# Nanobody substitutions against a DUF7668 domain-containing protein

The target was a DUF7668 domain-containing protein from Gammaproteobacteria.

Target sequence: MKKPTIESSQEELIAFVRDWIDLCASGEAEYAFSFLDEPLDNSRSKWSLEDFEMVRFDHFGDNQLPVITSPLTVTGVLRNDIFEYDNGSGWGVEYDLPLNGVVSDFTLLFDFLKHGEDLRVILDDCHVM

Starting nanobody, numbered sequentially along its chain: QVQLQESGGGLVQAGGSLRLSCAASGTTDNINYMGWYRQAPGKERELVAGINIGGNKVYADSVKSRFTISRDNAKNTVYLQMNSLKPEDTAVYYCAALRRGDTITFYWGQGTQVTVSS

Folding the sequences together gives this model.
């Protein structure tokens, strides 16, 4: 998996998020998180693996931590969308997070923010759509 | 801003018990998840137990049946009752909380040492 650049297509940005989730589902979450950059917002830090676990359990917990499922193996419609920010700073990708073998309504938001020829990759939010 | 204050750690013999407490102060509205994590020297930090605002609980397999998490939502306080302690339970225990304000924020305590002697 390669970190995207300003030359990446919108389809490549969506594919990056899909592949990022697949790494998490495949036991390579530490590697997946190595692609994330610090957010520019002074009130927030880059999410840790534990932070990501907390938010999943907080929303979906029923006496077990929900298990991330690869988008490549789940059946059904995984919603995803990409939008360009009006100020020209970059793109946002929303992507449904499969959990416990099924499509879920829990959606990741990734920001891809311009920085020279590179994009800063930020896990910005997890929320129910 | 939320501050988390752990208490109740210490030295105990194997087979003994300890009760950890963690109180949240500051901007404590919308604290949803609270949990306990631990880190032994040379190891990665791991989940011990967690509890969401609805009362659903999760435990690491290694502590099931021996540890019990509970919370007092009115006091924004989480507890960990640790029974039948083993030397492998020796670690720094951290309290963590998730707050759902306008954005999701995460808070971590400074940790409290638990040492279980054989």
């Amino acid at each position: 998996m390669k970190k995207p650049t300003i030359e990446s297509s919108q389809e490549e940005l969506i594919a990056f998020v899909r592949d990022w989730i697949d790494l998490c589902a495949s036991g390579e979450a530490e590697y997946a998180f190595s692609f994330l950059d610090e957010p520019l917002d002074n009130s927030r830090s880059k999410w840790s693996l534990e932070d990501f676990e907390m938010v999943r359990f907080d929303h979906f917990g029923d006496n077990q931590l929900p298990v991330i499922t690869s988008p490549l193996t789940v059946t059904g419609v995984l919603r995803n969308d990409i939008f360009e920010y009006d100020n020209g700073s970059g793109w946002g990708v929303e992507y449904d997070l499969p959990l416990n073998g099924v499509v879920s309504d829990f959606t990741l938001l990734f920001d891809f923010l311009k920085h020279g020829e590179d994009l800063r990759v930020i896990l910005d939010d997890c929320h129910v759509m | 801003q939320v501050q988390l204050q752990e208490s109740g750690g210490g030295l105990v013999q194997a087979g003994g018990s300890l009760r950890l407490s963690c109180a949240a102060s500051g901007t404590t509205d919308n604290i949803n998840y609270m949990g306990w994590y631990r880190q032994a020297p040379g190891k990665e930090r791991e989940l011990v137990a967690g509890i969401n605002i609805g009362g659903n609980k999760v435990y690491a397999d290694s502590v099931k049946s021996r540890f019990t998490i509970s919370r007092d939502n009115a006091k924004n306080t989480v507890y960990l009752q640790m029974n039948s302690l083993k030397p492998e339970d020796t670690a720094v225990y951290y309290c963590a909380a998730l707050r759902r304000g306008d954005t999701i924020t995460f808070y971590w305590g400074q940790g409290t040492q638990v040492t279980v002697s054989s």

All structures and binding changes described here are computational predictions, and none was observed experimentally.

## CDR3 and CDR2 along the target helix

The first mutant combined A96W and F106Y, both in CDR3, and ranked far worse than the starting design. Binder Ala96 had rested against Met54 on a target helix, and binder Phe106 against the target's Trp47, Asp51 and Met54. The mutant could not be placed reliably. Tryptophan may have been too large for the alanine's space, or the tyrosine hydroxyl may have been a poor fit.

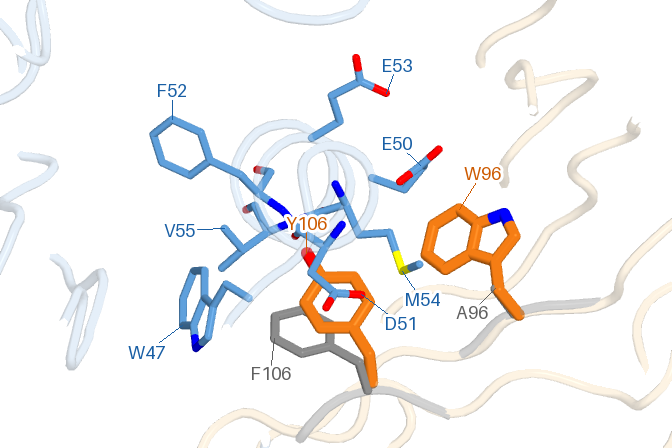
F106Y and A96W laid onto the earlier design's pose near target Trp47, Asp51 and Met54, with old side chains gray, new ones orange and target residues blue. Throughout, dashed lines are the polar contacts of just the one model drawn; a bond that most other predictions lack is treated as absent in the text.

With N56L in CDR2 alongside F106Y, predicted affinity fell steeply. Binder Asn56 had hydrogen-bonded to the backbone of target Gly61 and lain against Gly61 and Asp62. A leucine side chain cannot make that bond, and no dependable pose emerged. The shared F106Y cast suspicion on tyrosine, although it was never tested alone.

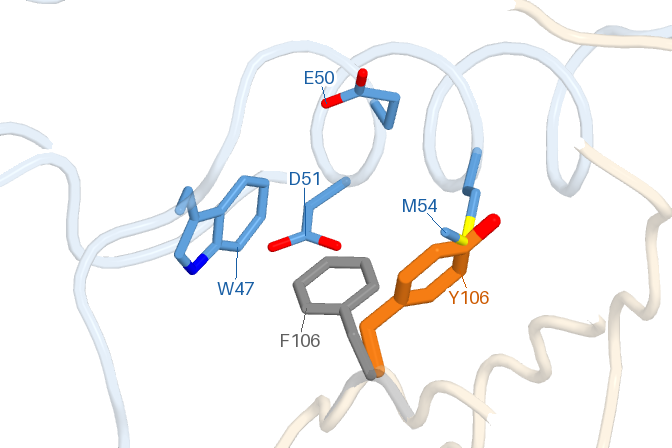
F106Y laid onto the earlier design's pose beside target Trp47, Glu50, Asp51 and Met54.

I51Y in CDR2 with L98A in CDR3 was predicted to be severely damaging. Binder Ile51 had only grazed target Phe57, and tyrosine made no consistent contact. Binder Leu98 had covered the target's Met54, Val55 and Asp58, whereas Ala98 met target Leu72 in a different binding orientation. Shortening the leucine plausibly removed a hydrophobic anchor.

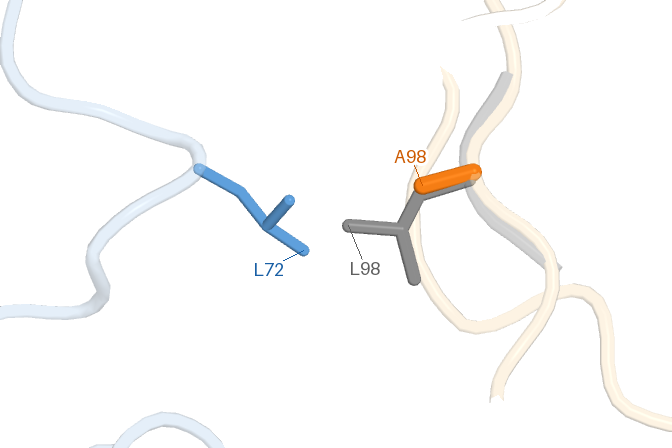
L98A and target Leu72, with the old binder laid onto the new pose.

The mutant carrying K57L in CDR2 and I104L in CDR3 ranked better and became the running best. Binder position 57 kept its hydrogen bond to target Asn63, which used the binder's backbone and did not need lysine. Ile104 had touched target Val55, and Leu104 reached Trp47 as well, although binder Phe106 lost contact with target Met54. Leucine, which branches farther from the backbone, may have suited this hydrophobic patch, but K57L could also have contributed.

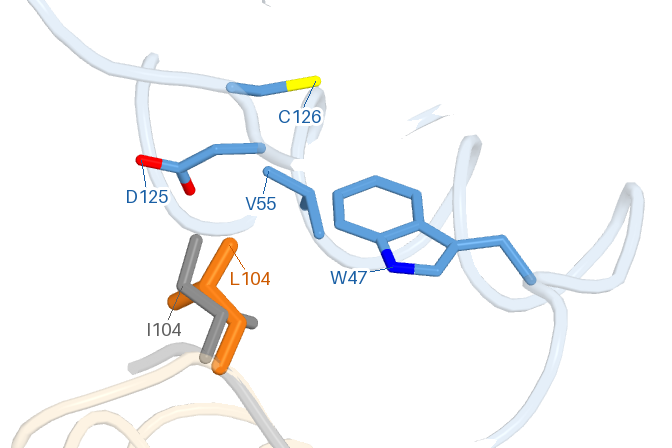
I104L beside target Trp47, Val55, Asp125 and Cys126.

## CDR1 and CDR2 around target Phe57

The predicted effect of G50I with L57H, both in CDR2, was strongly negative relative to the new running best. Binder Gly50 had sat just within reach of target Phe57, and binder Leu57 had made the backbone bond to Asn63. The model gave no credible complex. Histidine could in principle make the same backbone bond, so crowding by isoleucine seemed the likelier cause.

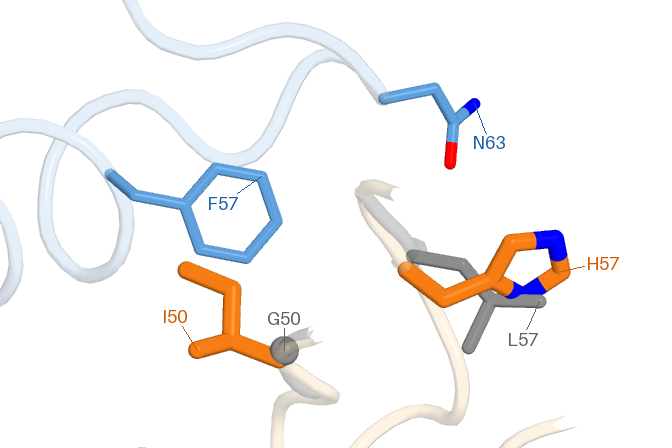
L57H and G50I laid onto the earlier design's pose near target Phe57 and Asn63.

Y33R in CDR1, paired with L57S, ranked far worse. Binder Tyr33 had spanned the target's Met54, Phe57 and Asp58, and neither this packing nor the bond from binder position 57 could be assessed in the uncertain mutant pose. Arginine might complement an aspartate, but it is probably a poor substitute for a ring against methionine and phenylalanine.

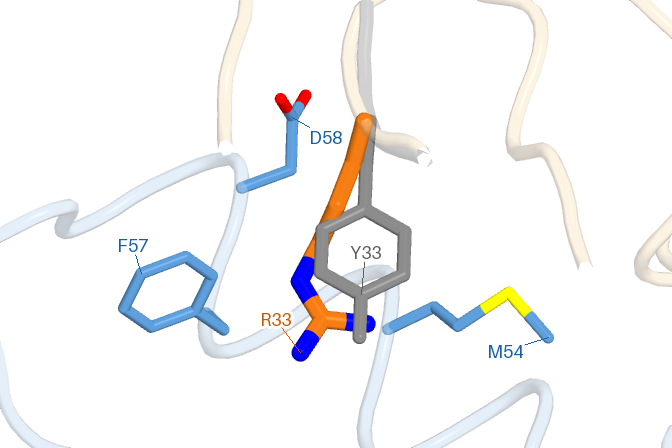
Y33R laid onto the earlier design's pose beside target Met54, Phe57 and Asp58.

## CDR loops and the acidic face of the helix

Predicted affinity dropped sharply with the CDR3 substitutions R100D and F106V. Binder Arg100 had formed a salt bridge with target Asp58, while Asp100 merely brushed His59. Binder Phe106, by then against target Trp47, Asp51 and Val55, gave way to a valine that reached only Asp51 and Met54.

Elsewhere, binder Leu98 lost target Met54, and framework Trp108 lost its hydrogen bond to target Asp51. New hydrogen bonds to target Asp58 from binder Asn32 and the Tyr33 backbone apparently did not compensate for the reversed charge and smaller side chain.

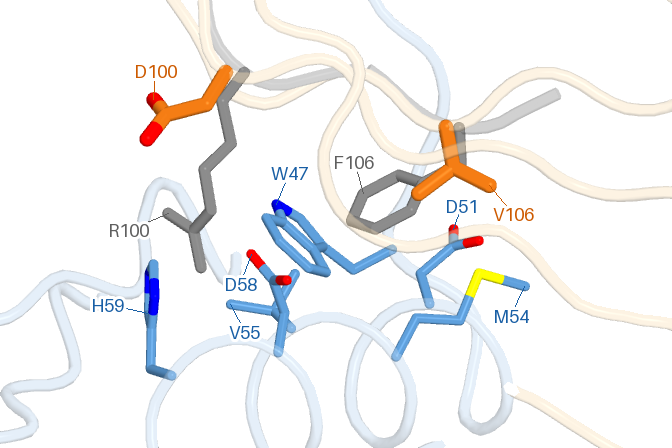
F106V and R100D with target Trp47, Asp51, Met54, Val55, Asp58 and His59.

G50L with L57I was predicted to be highly damaging. The light contact between binder Gly50 and target Phe57, and the backbone bond from binder Leu57 to target Asn63, gave way to an unresolved pose. Because leucine to isoleucine is a modest change, suspicion again fell on added bulk at position 50.

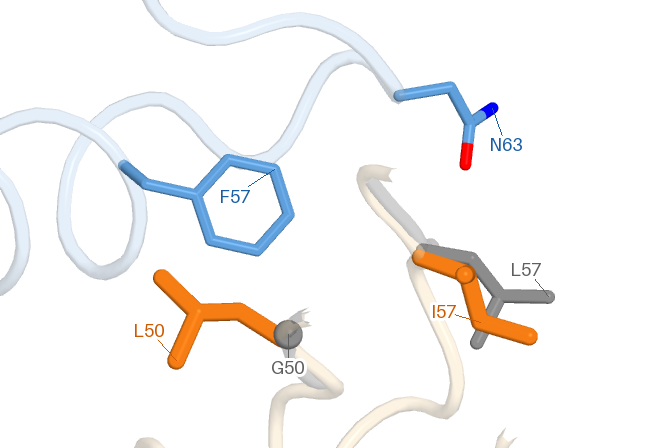
L57I and G50L laid onto the earlier design's pose near target Phe57 and Asn63.

A mutant with N56K and L104E ranked far below the running best. The nanobody bound in another orientation: its position 56 left target Gly61 for a salt bridge with Asp51. Binder position 104 left target Trp47 and Val55, forming a salt bridge with Arg56 and a hydrogen bond to the Ile68 backbone. The new charges found partners, but these seemed a poor trade for the original packing.

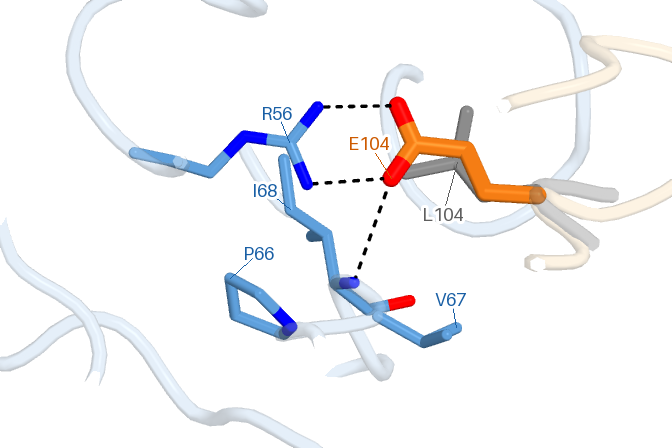
L104E with target Arg56, Pro66, Val67 and Ile68, the old binder laid onto the new pose.

G50K, made alone, had a strongly negative predicted effect. Where binder glycine had lightly touched target Phe57, lysine left the complex without a well-defined arrangement. Together with the isoleucine and leucine mutants, this suggested that position 50 had little room for a sizeable side chain, whether charged or hydrophobic.

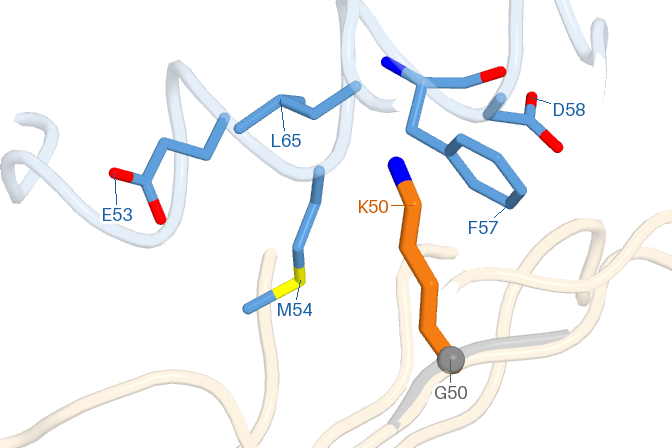
G50K laid onto the earlier design's pose near target Glu53, Met54, Phe57, Asp58 and Leu65.

Combining Y33W and L104F made predicted affinity fall a long way. Binder Tyr33 had fitted against target Met54, Phe57 and Asp58, and binder Leu104 against Trp47 and Val55. No trustworthy pose remained. Both replacements were largely hydrophobic but bigger, which hinted that shape mattered at one or both sites.

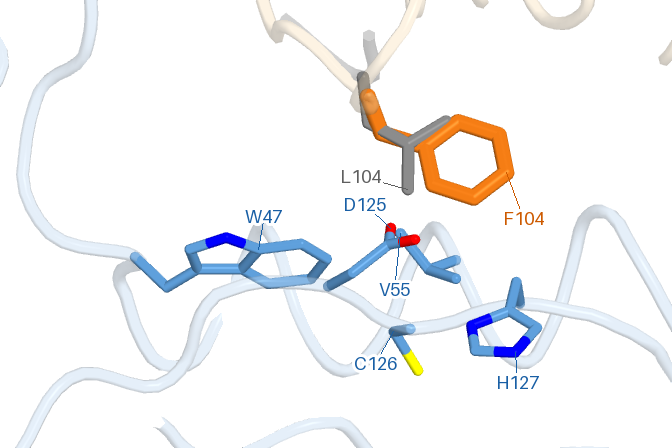
L104F beside target Trp47, Val55, Asp125, Cys126 and His127.

## CDR2 at the Gly61 loop, with CDR1 and CDR3

N56Q with T105E in CDR3 was predicted to be advantageous, and both substitutions joined the running best. Binder Gln56 gave up the asparagine's hydrogen bond to target Gly61 and only skimmed Phe57, Gly61, Asp62 and Asn63. Neither threonine nor glutamate at binder position 105 touched the target consistently. The contacts did not explain the gain.

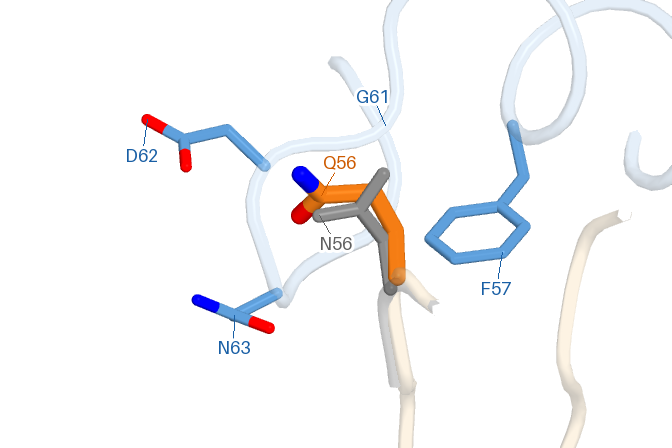
N56Q beside target Phe57, Gly61, Asp62 and Asn63.

Against that design, L57F with F106L ranked much worse. Binder Leu57 had by then been only marginally in contact with target Phe57, Asn63 and Gln64, while binder Phe106 had packed against Trp47, Asp51 and Val55. The mutant's placement was unreliable. Losing the ring at 106 was a plausible cause, though extra bulk at 57 could not be excluded.

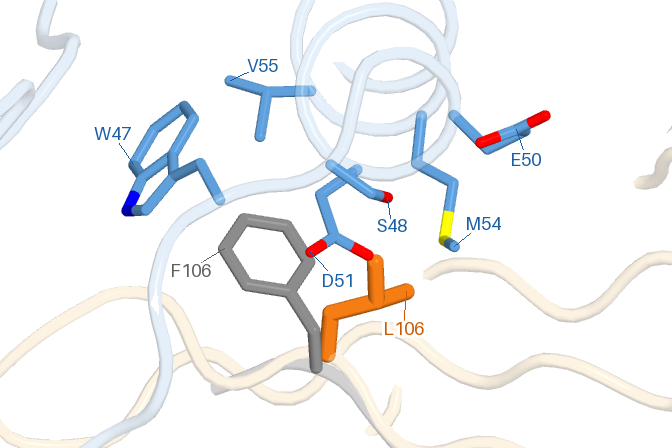
F106L laid onto the earlier design's pose near target Trp47, Asp51, Met54 and Val55.

R100Y and F106R together lowered predicted affinity greatly. Binder Tyr100 replaced the salt bridge to target Asp58 with hydrogen bonds and packing at Asp58 and His59. Binder Arg106 still lay against target Trp47 and Asp51, adding a salt bridge to Asp51 and a hydrogen bond to the Ser45 backbone, but it lost Val55. These polar gains may not have repaid the loss of the original charge pair and hydrophobic packing.

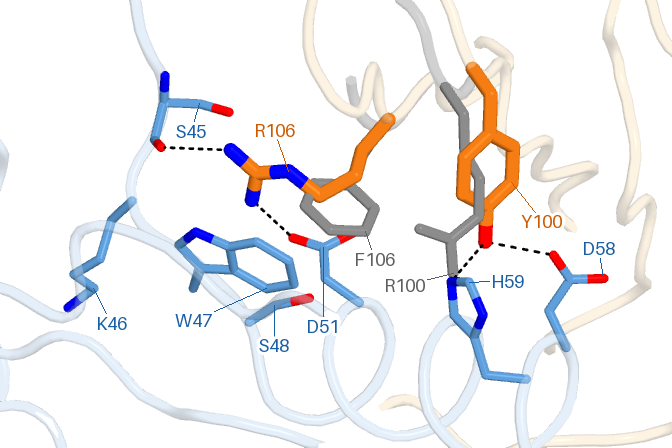
F106R and R100Y with target Ser45, Trp47, Asp51, Asp58 and His59.

N32T in CDR1 with the reversion L57K was predicted to be tolerated, ranking about level with the running best, and was not carried forward. Binder Thr32 hydrogen-bonded to target Asp58, which asparagine had scarcely reached. Binder Lys57 restored the backbone bond to target Asn63. The added bonds brought no evident net benefit.

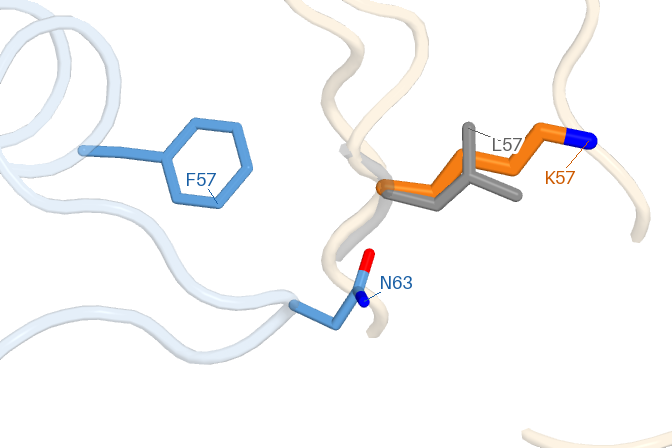
L57K beside target Phe57 and Asn63.

Predicted affinity rose with V58Q alone, and this CDR2 substitution entered the running best. Binder Val58 had contacted target Phe57 and Gln64, and glutamine retained only Phe57. Framework Tyr37 gained a hydrogen bond to target Glu53, while binder Leu98 lost contact with Met54. The benefit may therefore have been indirect, through a small shift in how the nanobody sat on the helix.

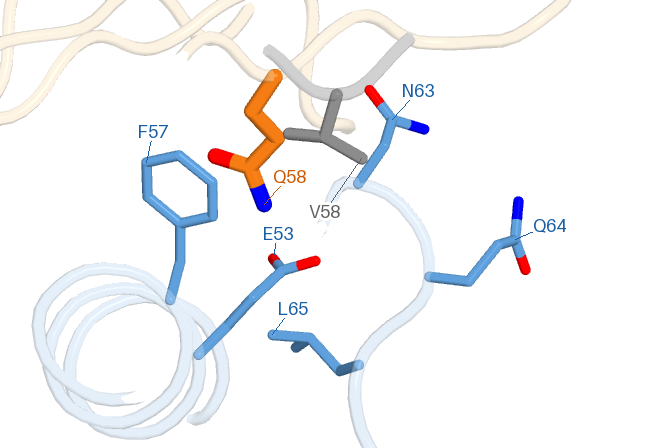
V58Q with target Glu53, Phe57, Asn63, Gln64 and Leu65.

The predicted effect of N32R with Q56I was heavily negative. Binder Asn32 had lain at the edge of target Asp58, and binder Gln56 had settled against Gly61. Arginine might have paired with the aspartate, but no convincing pose was found. Its length, or a branched hydrophobic residue against the target loop, may have been responsible.

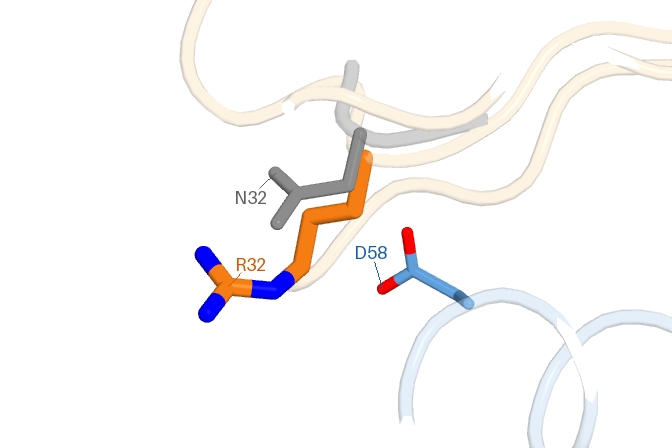
N32R laid onto the earlier design's pose beside target Asp58.

## The whole interface

The overall best design carried N56Q, K57L, V58Q, I104L and T105E. It ranked far better than the start, with a confidently predicted interface.

Final nanobody sequence: QVQLQESGGGLVQAGGSLRLSCAASGTTDNINYMGWYRQAPGKERELVAGINIGGQLQYADSVKSRFTISRDNAKNTVYLQMNSLKPEDTAVYYCAALRRGDTLEFYWGQGTQVTVSS

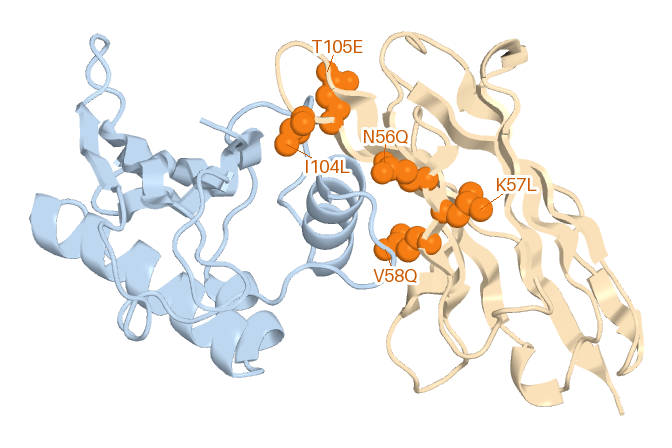
The final complex, with the target pale blue, the binder pale orange and side chains that differ from the start as orange spheres.

The predictions favored hydrophobic coverage of the target helix and neighboring Trp47. Binder Tyr33, Ala96 and Trp108 covered target Met54, while Leu98, Leu104 and Phe106 covered Val55, the latter two also reaching Trp47. Binder Tyr33, Asn52 and Gln58 lay against target Phe57. The preferred side chains were aromatic at binder positions 33 and 106, small at 96, and leucine at 98 and 104.

The helix's acidic residues were matched by positive charges or hydrogen-bond donors. Binder Arg100 paired with target Asp58 and framework Arg45 with Glu50, while Trp108 bonded to Asp51 and Tyr37 to Glu53. At the target loop, the favored design placed a neutral amide, Gln56, against Gly61 and used the backbone of binder Tyr59 to bond to Asn63. Binder position 57 accepted leucine or lysine.

The clearest thing to avoid, according to the predictions, was a sizeable side chain in place of binder Gly50. Mutants that replaced Tyr33, Ala96, Leu98, Arg100 or Phe106, put glutamate or phenylalanine at 104, or put leucine, isoleucine or lysine at 56 also ranked far worse, though each carried a second substitution that could share the blame. Overall, the predictions favored preserving the close fit on the helix over adding bulk or trading packing for new salt bridges.